Q: How does a small helical binder hold a surface where exposed hydrophobic side chains lie beside carboxylates and backbone groups that already bond well with water? That is the problem at this site on ribonuclease VapC from Cytophagales.

The target sequence is: MGAEYLADTNAVIDLVLGRLPLVSAEWLDQRLDQQLVALSVITRIELLTKIEPATEYAFMQSFVQSVEVFPLDEPVVQQTIRLRQQHRIKLPDAIIAATALVHGLPLLTRNAADFQKITGLVVVDPHDPAQLPAR

The starting minibinder, 66 residues long, is: SAEARRIGERKLRVAKGMLKKAARQGQPLTPEAERQVRMLLLMAHEYLKDDPANADLVAEVERLLQ

Predicted complex (target, then binder):
């Protein structure tokens, strides 16, 4: 059984810091318990450079160790190149989107505007419980 | 309290995730990762132990610490 969602950096931060609606946090926690949520390597890097307060750093290291992290391998690199040729998208976002596309996963992000023009990418905003599948 | 329960559950969930990932990959945890798991479980226990509503969670933490 493999991952069913790729979480972006802010979705993880918002879960950890208690910024998601309770229904969304419970939904995401259930998927994490079942090993259904993965990260890109870019999200791993950003989590460990952006998390505040510093007291949460050790916890975030453990969190990243607890989930699947997809590498920046050749398929993801090629997809990133295509996205950057087709769209004005920042490189970190392009890598995250490419990772989701290569692995066939919906991307959990509140920033749908950043990704909405990318054909084939399903975007789910965890801050909007109505977007979350019921089961 | 609700705050203490949330913090304890988060620690427990991450510890369980590390164990589940290692089992799925067929790779035992490194000694460092084992220490991290044990520390997370001990912290979860401290946050959860004083509220009877958390009894099921405390029992799970205690089983994992064995």
């Amino acid at each position: 059984m493999g991952a069913e969602y790729l979480a972006d950096t802010n979705a993880v931060i918002d879960l950890v810091l208690g910024r998601l609606p309770l229904v969304s946090a419970e939904w995401l926690d259930q998927r994490l318990d079942q090993q259904l949520v993965a990260l890109s390597v870019i999200t791993r890097i950003e989590l460990l450079t952006k998390i505040e307060p510093a007291t949460e750093y050790a916890f975030m290291q453990s969190f990243v160790q607890s989930v699947e992290v997809f590498p920046l391998d050749e398929p993801v690199v090629q997809q990133t190149i295509r996205l950057r040729q087709q769209h004005r998208i920042k490189l970190p976002d392009a890598i995250i989107a490419a990772t989701a596309l290569v692995h066939g996963l919906p991307l959990l992000t509140r920033n749908a505007a950043d990704f909405q023009k990318i054909t084939g990418l399903v975007v789910v905003d965890p801050h909007d419980p109505a977007q979350l599948p019921a089961r | 309290s609700a705050e203490a329960r949330r913090i304890g559950e988060r620690k427990l969930r991450v510890a369980k995730g590390m164990l589940k990932k290692a089992a799925r990959q067929g790779q035992p945890l490194t000694p460092e990762a084992e220490r991290q798991v044990r520390m997370l479980l001990l912290m979860a226990h401290e946050y959860l132990k004083d509220d009877p509503a958390n009894a099921d969670l405390v029992a799970e933490v205690e089983r994992l610490l064995q």

A: It has to cover nonpolar surface while giving the polar groups partners in place of water. The starting design does so mainly through its first helix, with a little help from its second. All the structures and binding effects here are computed, and would need experiments to confirm them.

Q: The first trial changes binder arginine 13 to tyrosine and arginine 24 to lysine. What happens?

A: Both sit in the first helix. Arg13 forms a salt bridge with target Asp29, while Arg24 only grazes target Met1 and Gln35. The variant is a poorer predicted binder, with no reliable bound arrangement. Losing the charge pair is a plausible cause, though the mutations are not separated.

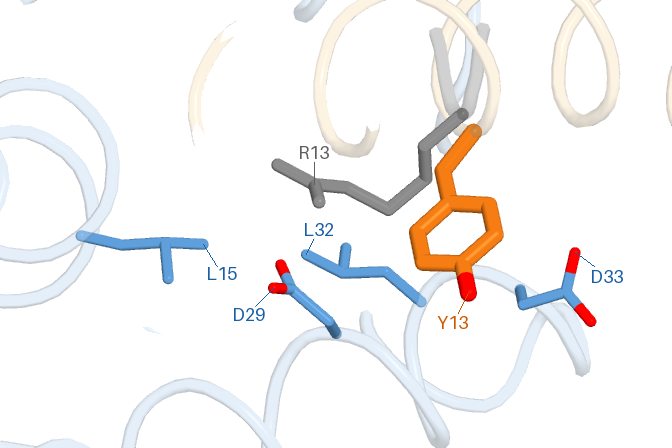
Arginine 13 to tyrosine is shown with the old side chain gray, the new one orange, and target Leu15, Asp29, Leu32 and Asp33 blue. Each close-up shows one of several predicted models, with close polar atoms joined by dashes; the text follows the consensus of the predictions, so the two can differ.

Q: What about arginine 13 to serine, with leucine 40 to phenylalanine?

A: Arg13 pairs with target Asp29, and Leu40, in the second helix, rests against target Phe59. This scores below the start, which remains the working design. Its placement is uncertain, but serine may be too short to reach the carboxylate, or the added ring may fit badly.

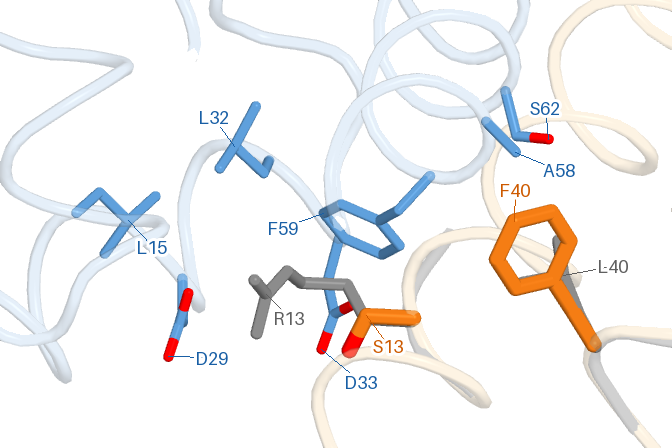
Arginine 13 to serine and leucine 40 to phenylalanine are overlaid on the earlier pose, near target Asp29 and Phe59.

Q: And glutamate 9 to lysine, with arginine 10 to histidine?

A: In the first helix, Glu9 has no steady partner and Arg10 lies against target Phe59. Predicted affinity is much higher, and both mutations enter the working design. His10 touches target Leu15 and Val16 and hydrogen bonds to the Leu15 backbone. Binder Arg6 gains contacts with target Val16 and Gly18, and Arg13 with target Leu32. Lys9 makes no lasting contact, though its charge may suit the acidic surface nearby. Either mutation could contribute.

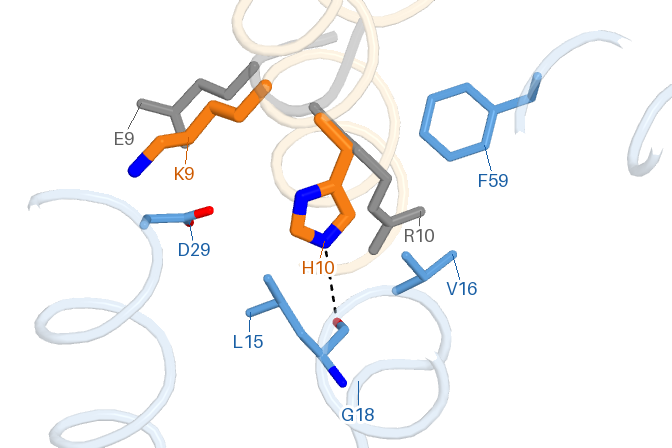
Arginine 10 to histidine and glutamate 9 to lysine appear with target Leu15, Val16, Asp29 and Phe59.

Q: What comes of histidine 10 to leucine and arginine 13 to lysine?

A: His10 lies on target Leu15 and Val16, and Arg13 on target Asp29 and Leu32. The pair is predicted to improve binding greatly, and both are kept. Leu10 nestles against target Val16 and Phe59, while Lys13 forms salt bridges with target Asp29 and Asp33. Binder Lys9 now pairs with Asp29 too, and Arg6 adds a bond to the target Leu15 backbone. Hydrophobic burial and charge pairing may both help.

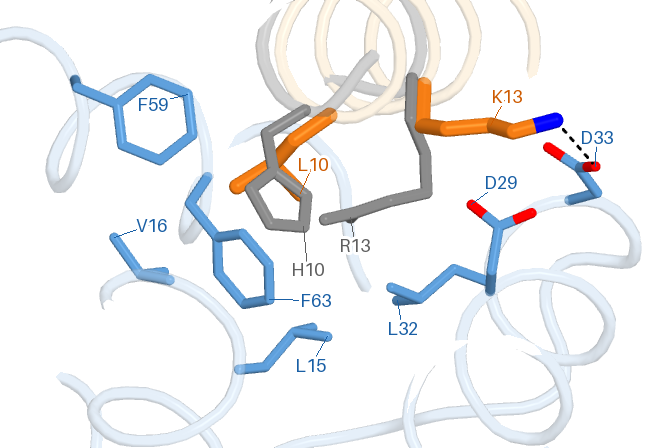
Histidine 10 to leucine and arginine 13 to lysine are drawn with target Val16, Asp29, Asp33 and Phe59.

Q: How do leucine 10 to alanine and arginine 24 to histidine fare?

A: Leu10 covers target Val16 and Phe59, and Arg24 hydrogen bonds to target Gln35. The variant scores far below the working design and has no dependable pose. Alanine probably leaves the hydrophobic patch underfilled, and histidine may fall short of the glutamine.

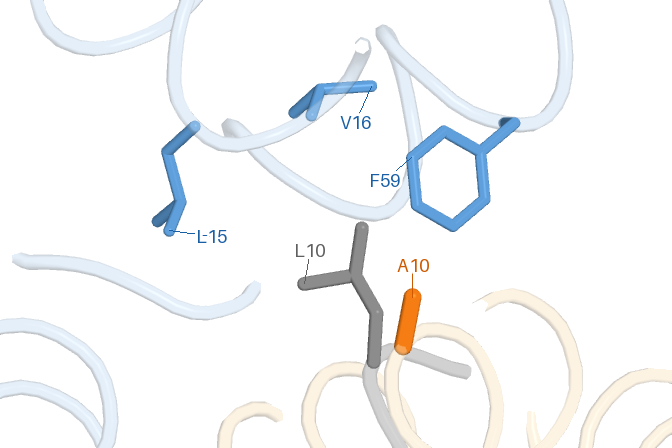
Leucine 10 to alanine is shown beside target Leu15, Val16 and Phe59.

Q: What does leucine 10 to histidine do alone?

A: It replaces the same contact with target Val16 and Phe59, and is predicted to destabilize the complex severely. No trustworthy pose emerges. This single mutation shows that leucine matters when lysine occupies binder position 13, probably because a nonpolar side chain suits the patch better than a polar ring.

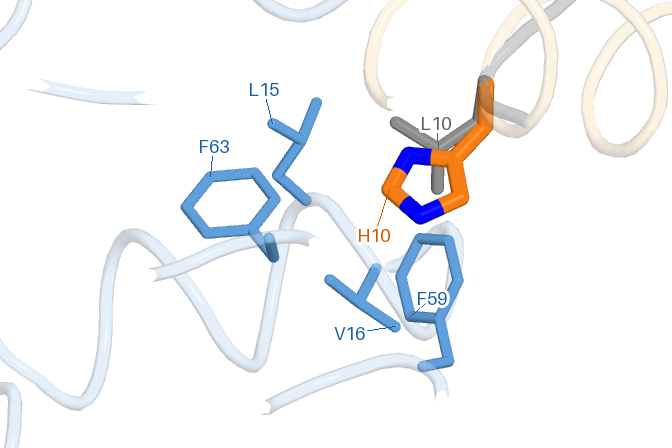
Leucine 10 to histidine is superimposed on the earlier pose, with target Leu15, Val16, Phe59 and Phe63.

Q: What of arginine 6 to valine and glutamine 36 to histidine?

A: Arg6, early in the first helix, bonds to the backbone of target Leu15 and Val16 and touches Gly18. Gln36, in the second, skims target Ser62 and Gln65. Predicted affinity is far lower, and the binding geometry is unresolved. Valine's side chain cannot make those hydrogen bonds, which may explain part of the loss.

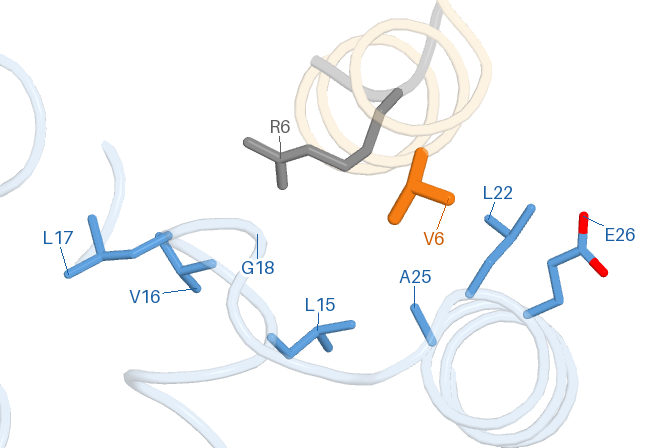
Arginine 6 to valine appears near target Leu15, Val16 and Gly18.

Q: And valine 14 to leucine?

A: Val14, midway along the first helix, sits against target Phe59, Ser62 and Phe63. The leucine variant is a much poorer predicted binder and cannot be placed with confidence. Both side chains are hydrophobic, so the likely problem is size or shape in a snug space.

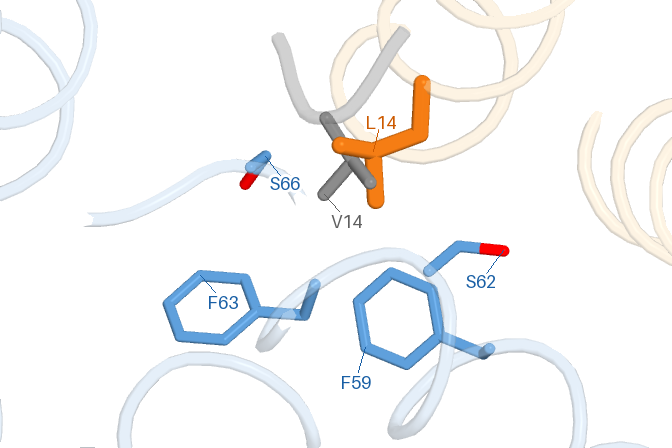
Valine 14 to leucine is drawn among target Phe59, Ser62, Phe63 and Ser66.

Q: What follows from arginine 6 to tryptophan and lysine 13 to arginine?

A: Arg6 holds the target backbone at Leu15 and Val16, and Lys13 bridges target Asp29 and Asp33. Predicted affinity is about the same, so the working design stands. Trp6 lies against target Leu15, Ala25 and Asp29. Arg13 keeps the salt bridges, bonds to the Asp29 backbone and touches target Leu32. Ring packing may substitute for the lost hydrogen bonds, or the two mutations may offset each other.

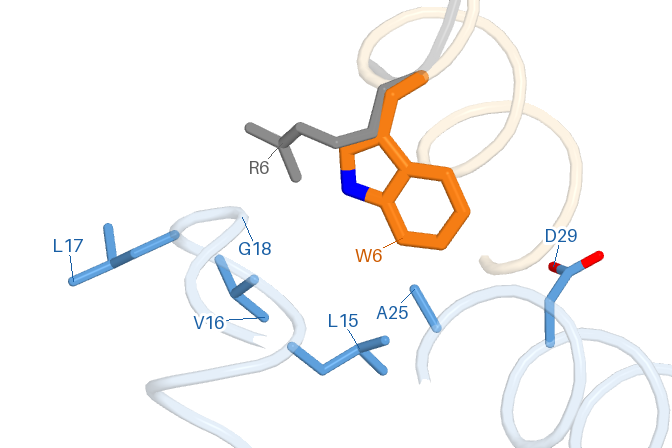
Arginine 6 to tryptophan is shown with target Leu15, Val16, Ala25 and Asp29.

Q: How about leucine 10 to glutamine and leucine 40 to asparagine?

A: Both leucines touch target Phe59, and Leu10 also meets target Val16. The mutations are predicted to impair binding heavily. Gln10 keeps those neighbours and bonds to the target Leu15 and Val16 backbone, while Asn40 bonds to target Ser62. Binder Lys9 loses its salt bridge. The new hydrogen bonds apparently fail to repay the cost of dehydrating amides and losing hydrophobic cover.

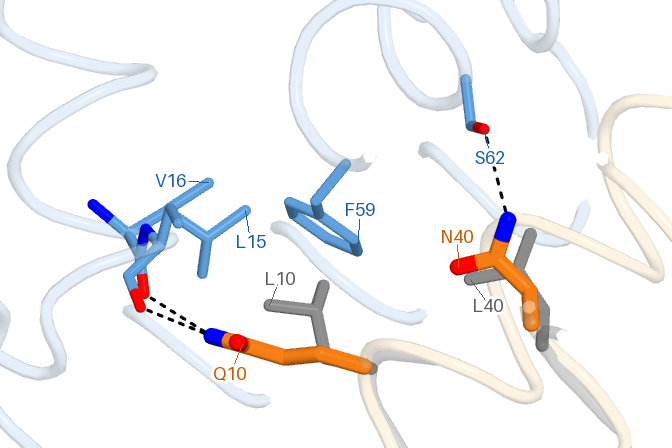
Leucine 10 to glutamine and leucine 40 to asparagine appear with target Leu15, Val16, Phe59 and Ser62.

Q: What if arginine 6 to valine comes with lysine 21 to glutamine?

A: Both old residues bond to target backbone, Arg6 at Leu15 and Val16, and Lys21, further along the first helix, at Gln65 and Val67. This scores far below the working design, without a credible pose. The shorter side chains may loosen both ends of the helix, but their shares are unknown.

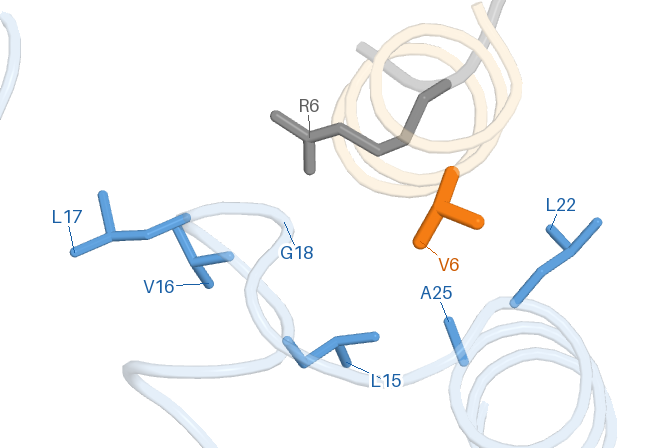
Arginine 6 to valine is drawn beside target Leu15, Val16, Gly18 and Ala25.

Q: What does lysine 13 to histidine do?

A: Lys13 pairs with target Asp29 and Asp33. The variant is a better predicted binder and becomes the working design. His13 rests against both aspartates and hydrogen bonds to Asp29, and binder Leu10 now also reaches target Leu15. Yet the salt bridges from binder positions 9 and 13 disappear, and Arg6 lets go of target Val16 and Gly18. A compact ring may seat better, but the contacts do not fully explain the gain.

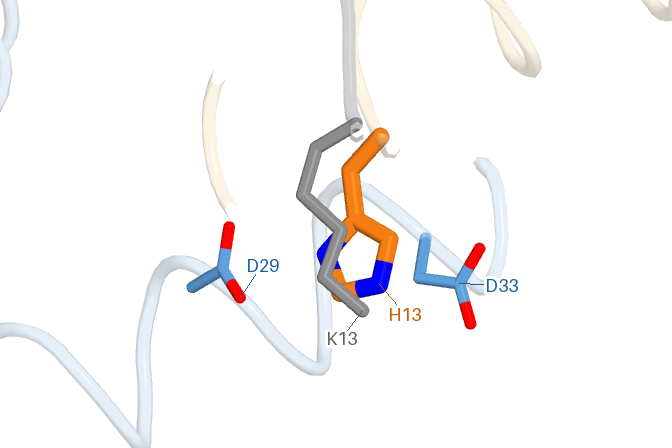
Lysine 13 to histidine is shown with target Asp29 and Asp33.

Q: And glutamine 36 to isoleucine?

A: Gln36 only brushes target Gln61, Ser62 and Gln65. Predicted affinity is lower. Ile36 retains a glancing contact with Ser62. This polar edge may prefer a polar neighbour, though such faint contacts explain little.

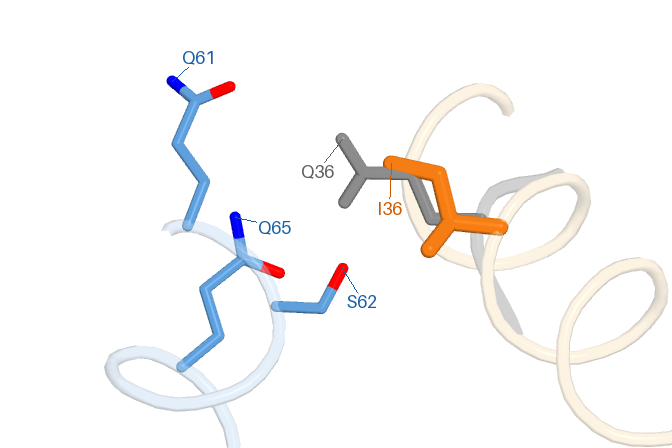
Glutamine 36 to isoleucine appears near target Gln61, Ser62 and Gln65.

Q: What happens with leucine 10 to arginine and methionine 18 to isoleucine?

A: Leu10 covers target Leu15, Val16 and Phe59, while Met18, on the same helix, lies along target Ser62, Gln65 and Ser66. The pair is predicted to destabilize the complex greatly. Ile18 keeps the same neighbours. Arg10 bonds to the target Leu15 backbone and pairs with target Asp29 but leaves Val16, and binder Arg6 and His13 lose their hydrogen bonds. Arginine may compete for their partners, although isoleucine could also carry a cost.

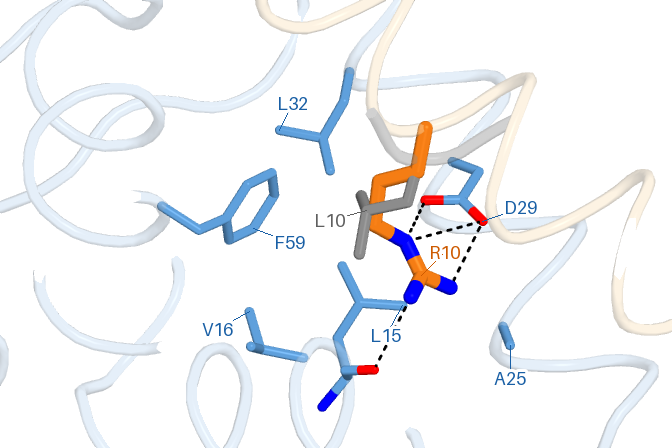
Leucine 10 to arginine is drawn with target Leu15, Val16, Asp29 and Phe59.

Q: How do lysine 9 to tyrosine and lysine 20 to arginine compare?

A: Lys9 scarcely reaches target Asp29. Lys20, also in the first helix, engages the backbone and carboxylate of target Asp33 and leans on Gln35. The variant scores below the working design. Arg20 preserves those interactions, and Tyr9 meets target Asp29, Gln30 and Asp33, hydrogen bonding to Asp33. These contacts do not account for the decline.

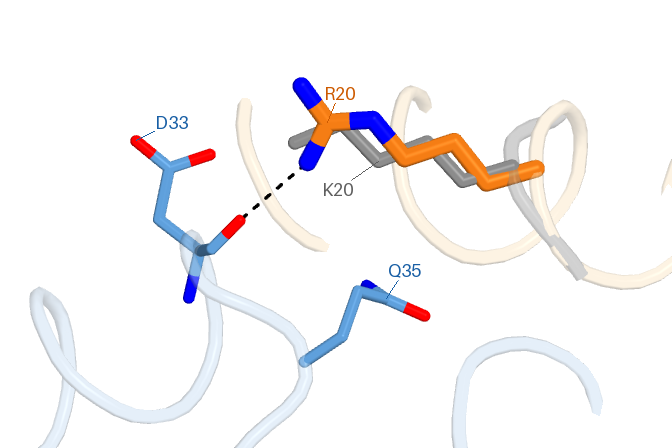
Lysine 20 to arginine is shown beside target Asp33 and Gln35.

Q: What about lysine 20 to arginine with lysine 21 to isoleucine?

A: Lys20 contacts target Asp33 and Gln35, and Lys21 bonds to the backbone of target Gln65 and Val67. Predicted affinity is much lower, with no well-defined complex. Isoleucine has no amine to offer backbone carbonyls, a likely cost, though the arginine may contribute too.

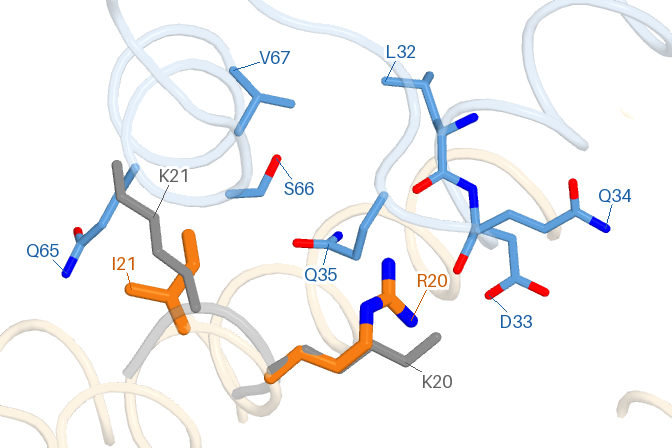
Lysine 21 to isoleucine and lysine 20 to arginine are overlaid on the earlier pose, near target Asp33, Gln35, Gln65 and Val67.

Q: And leucine 10 to asparagine with lysine 20 to histidine?

A: Leu10 sits on target Leu15, Val16 and Phe59, and Lys20 on target Asp33 and Gln35. This is a far poorer predicted binder. Asn10 touches Phe59 and bonds to the Val16 backbone, while His20 keeps only the bond to the Asp33 backbone. Binder His13 shifts its hydrogen bond to Asp33, and Arg6 and Arg24 lose theirs. Reduced hydrophobic cover and the missing salt bridge may both matter.

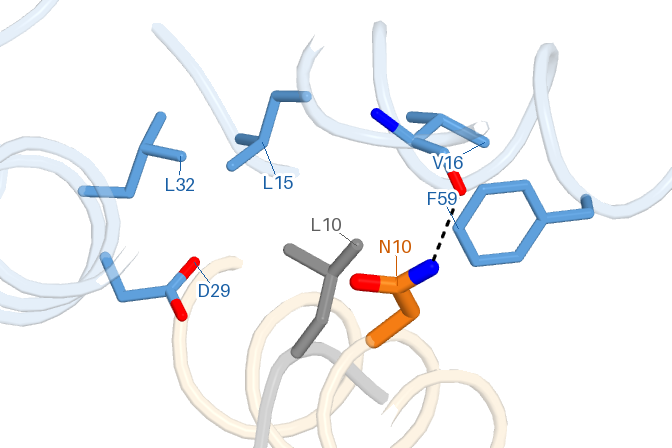
Leucine 10 to asparagine appears with target Leu15, Val16 and Phe59.

Q: Which design is best overall?

A: The working design with Lys9, Leu10 and His13, which scores far above the start and has a confidently modelled interface.

Its sequence is: SAEARRIGKLKLHVAKGMLKKAARQGQPLTPEAERQVRMLLLMAHEYLKDDPANADLVAEVERLLQ

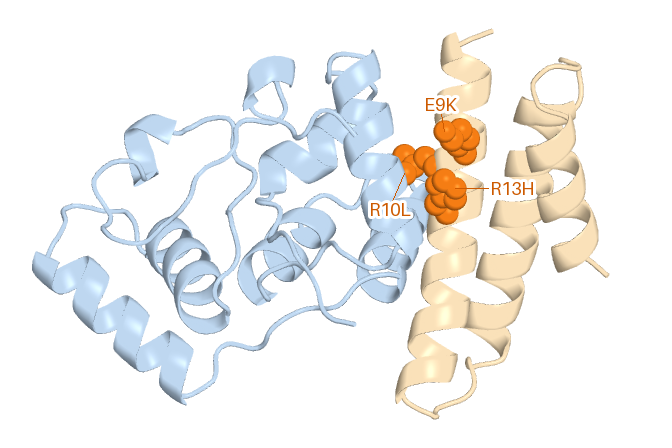
The whole final complex shows the target pale blue, the binder pale orange, and side chains that differ from the start as orange spheres.

Q: What does this target want from a binder?

A: The predictions favor a hydrophobic centre around target Phe59: leucine at binder position 10, also covering target Leu15 and Val16, and a compact valine at 14, flanked by Met18 and Leu40. Facing target Asp29 and Asp33, they favor histidine over lysine at 13, with binder Lys16 and Lys20 supplying salt bridges to Asp33. Long hydrogen bond donors hold the edges, with Arg6 and Lys21 reaching target backbone and Arg24 reaching target Gln35. Tryptophan at 6 is tolerated alongside arginine at 13.

Single mutations argue against histidine at 10, leucine at 14 and isoleucine at 36. Paired mutations suggest, less firmly, avoiding tiny or polar residues at 10, serine or tyrosine at 13, and branched hydrophobic residues at 6 and 21. Extra hydrogen bonds are not predicted to make up for a weakened hydrophobic centre.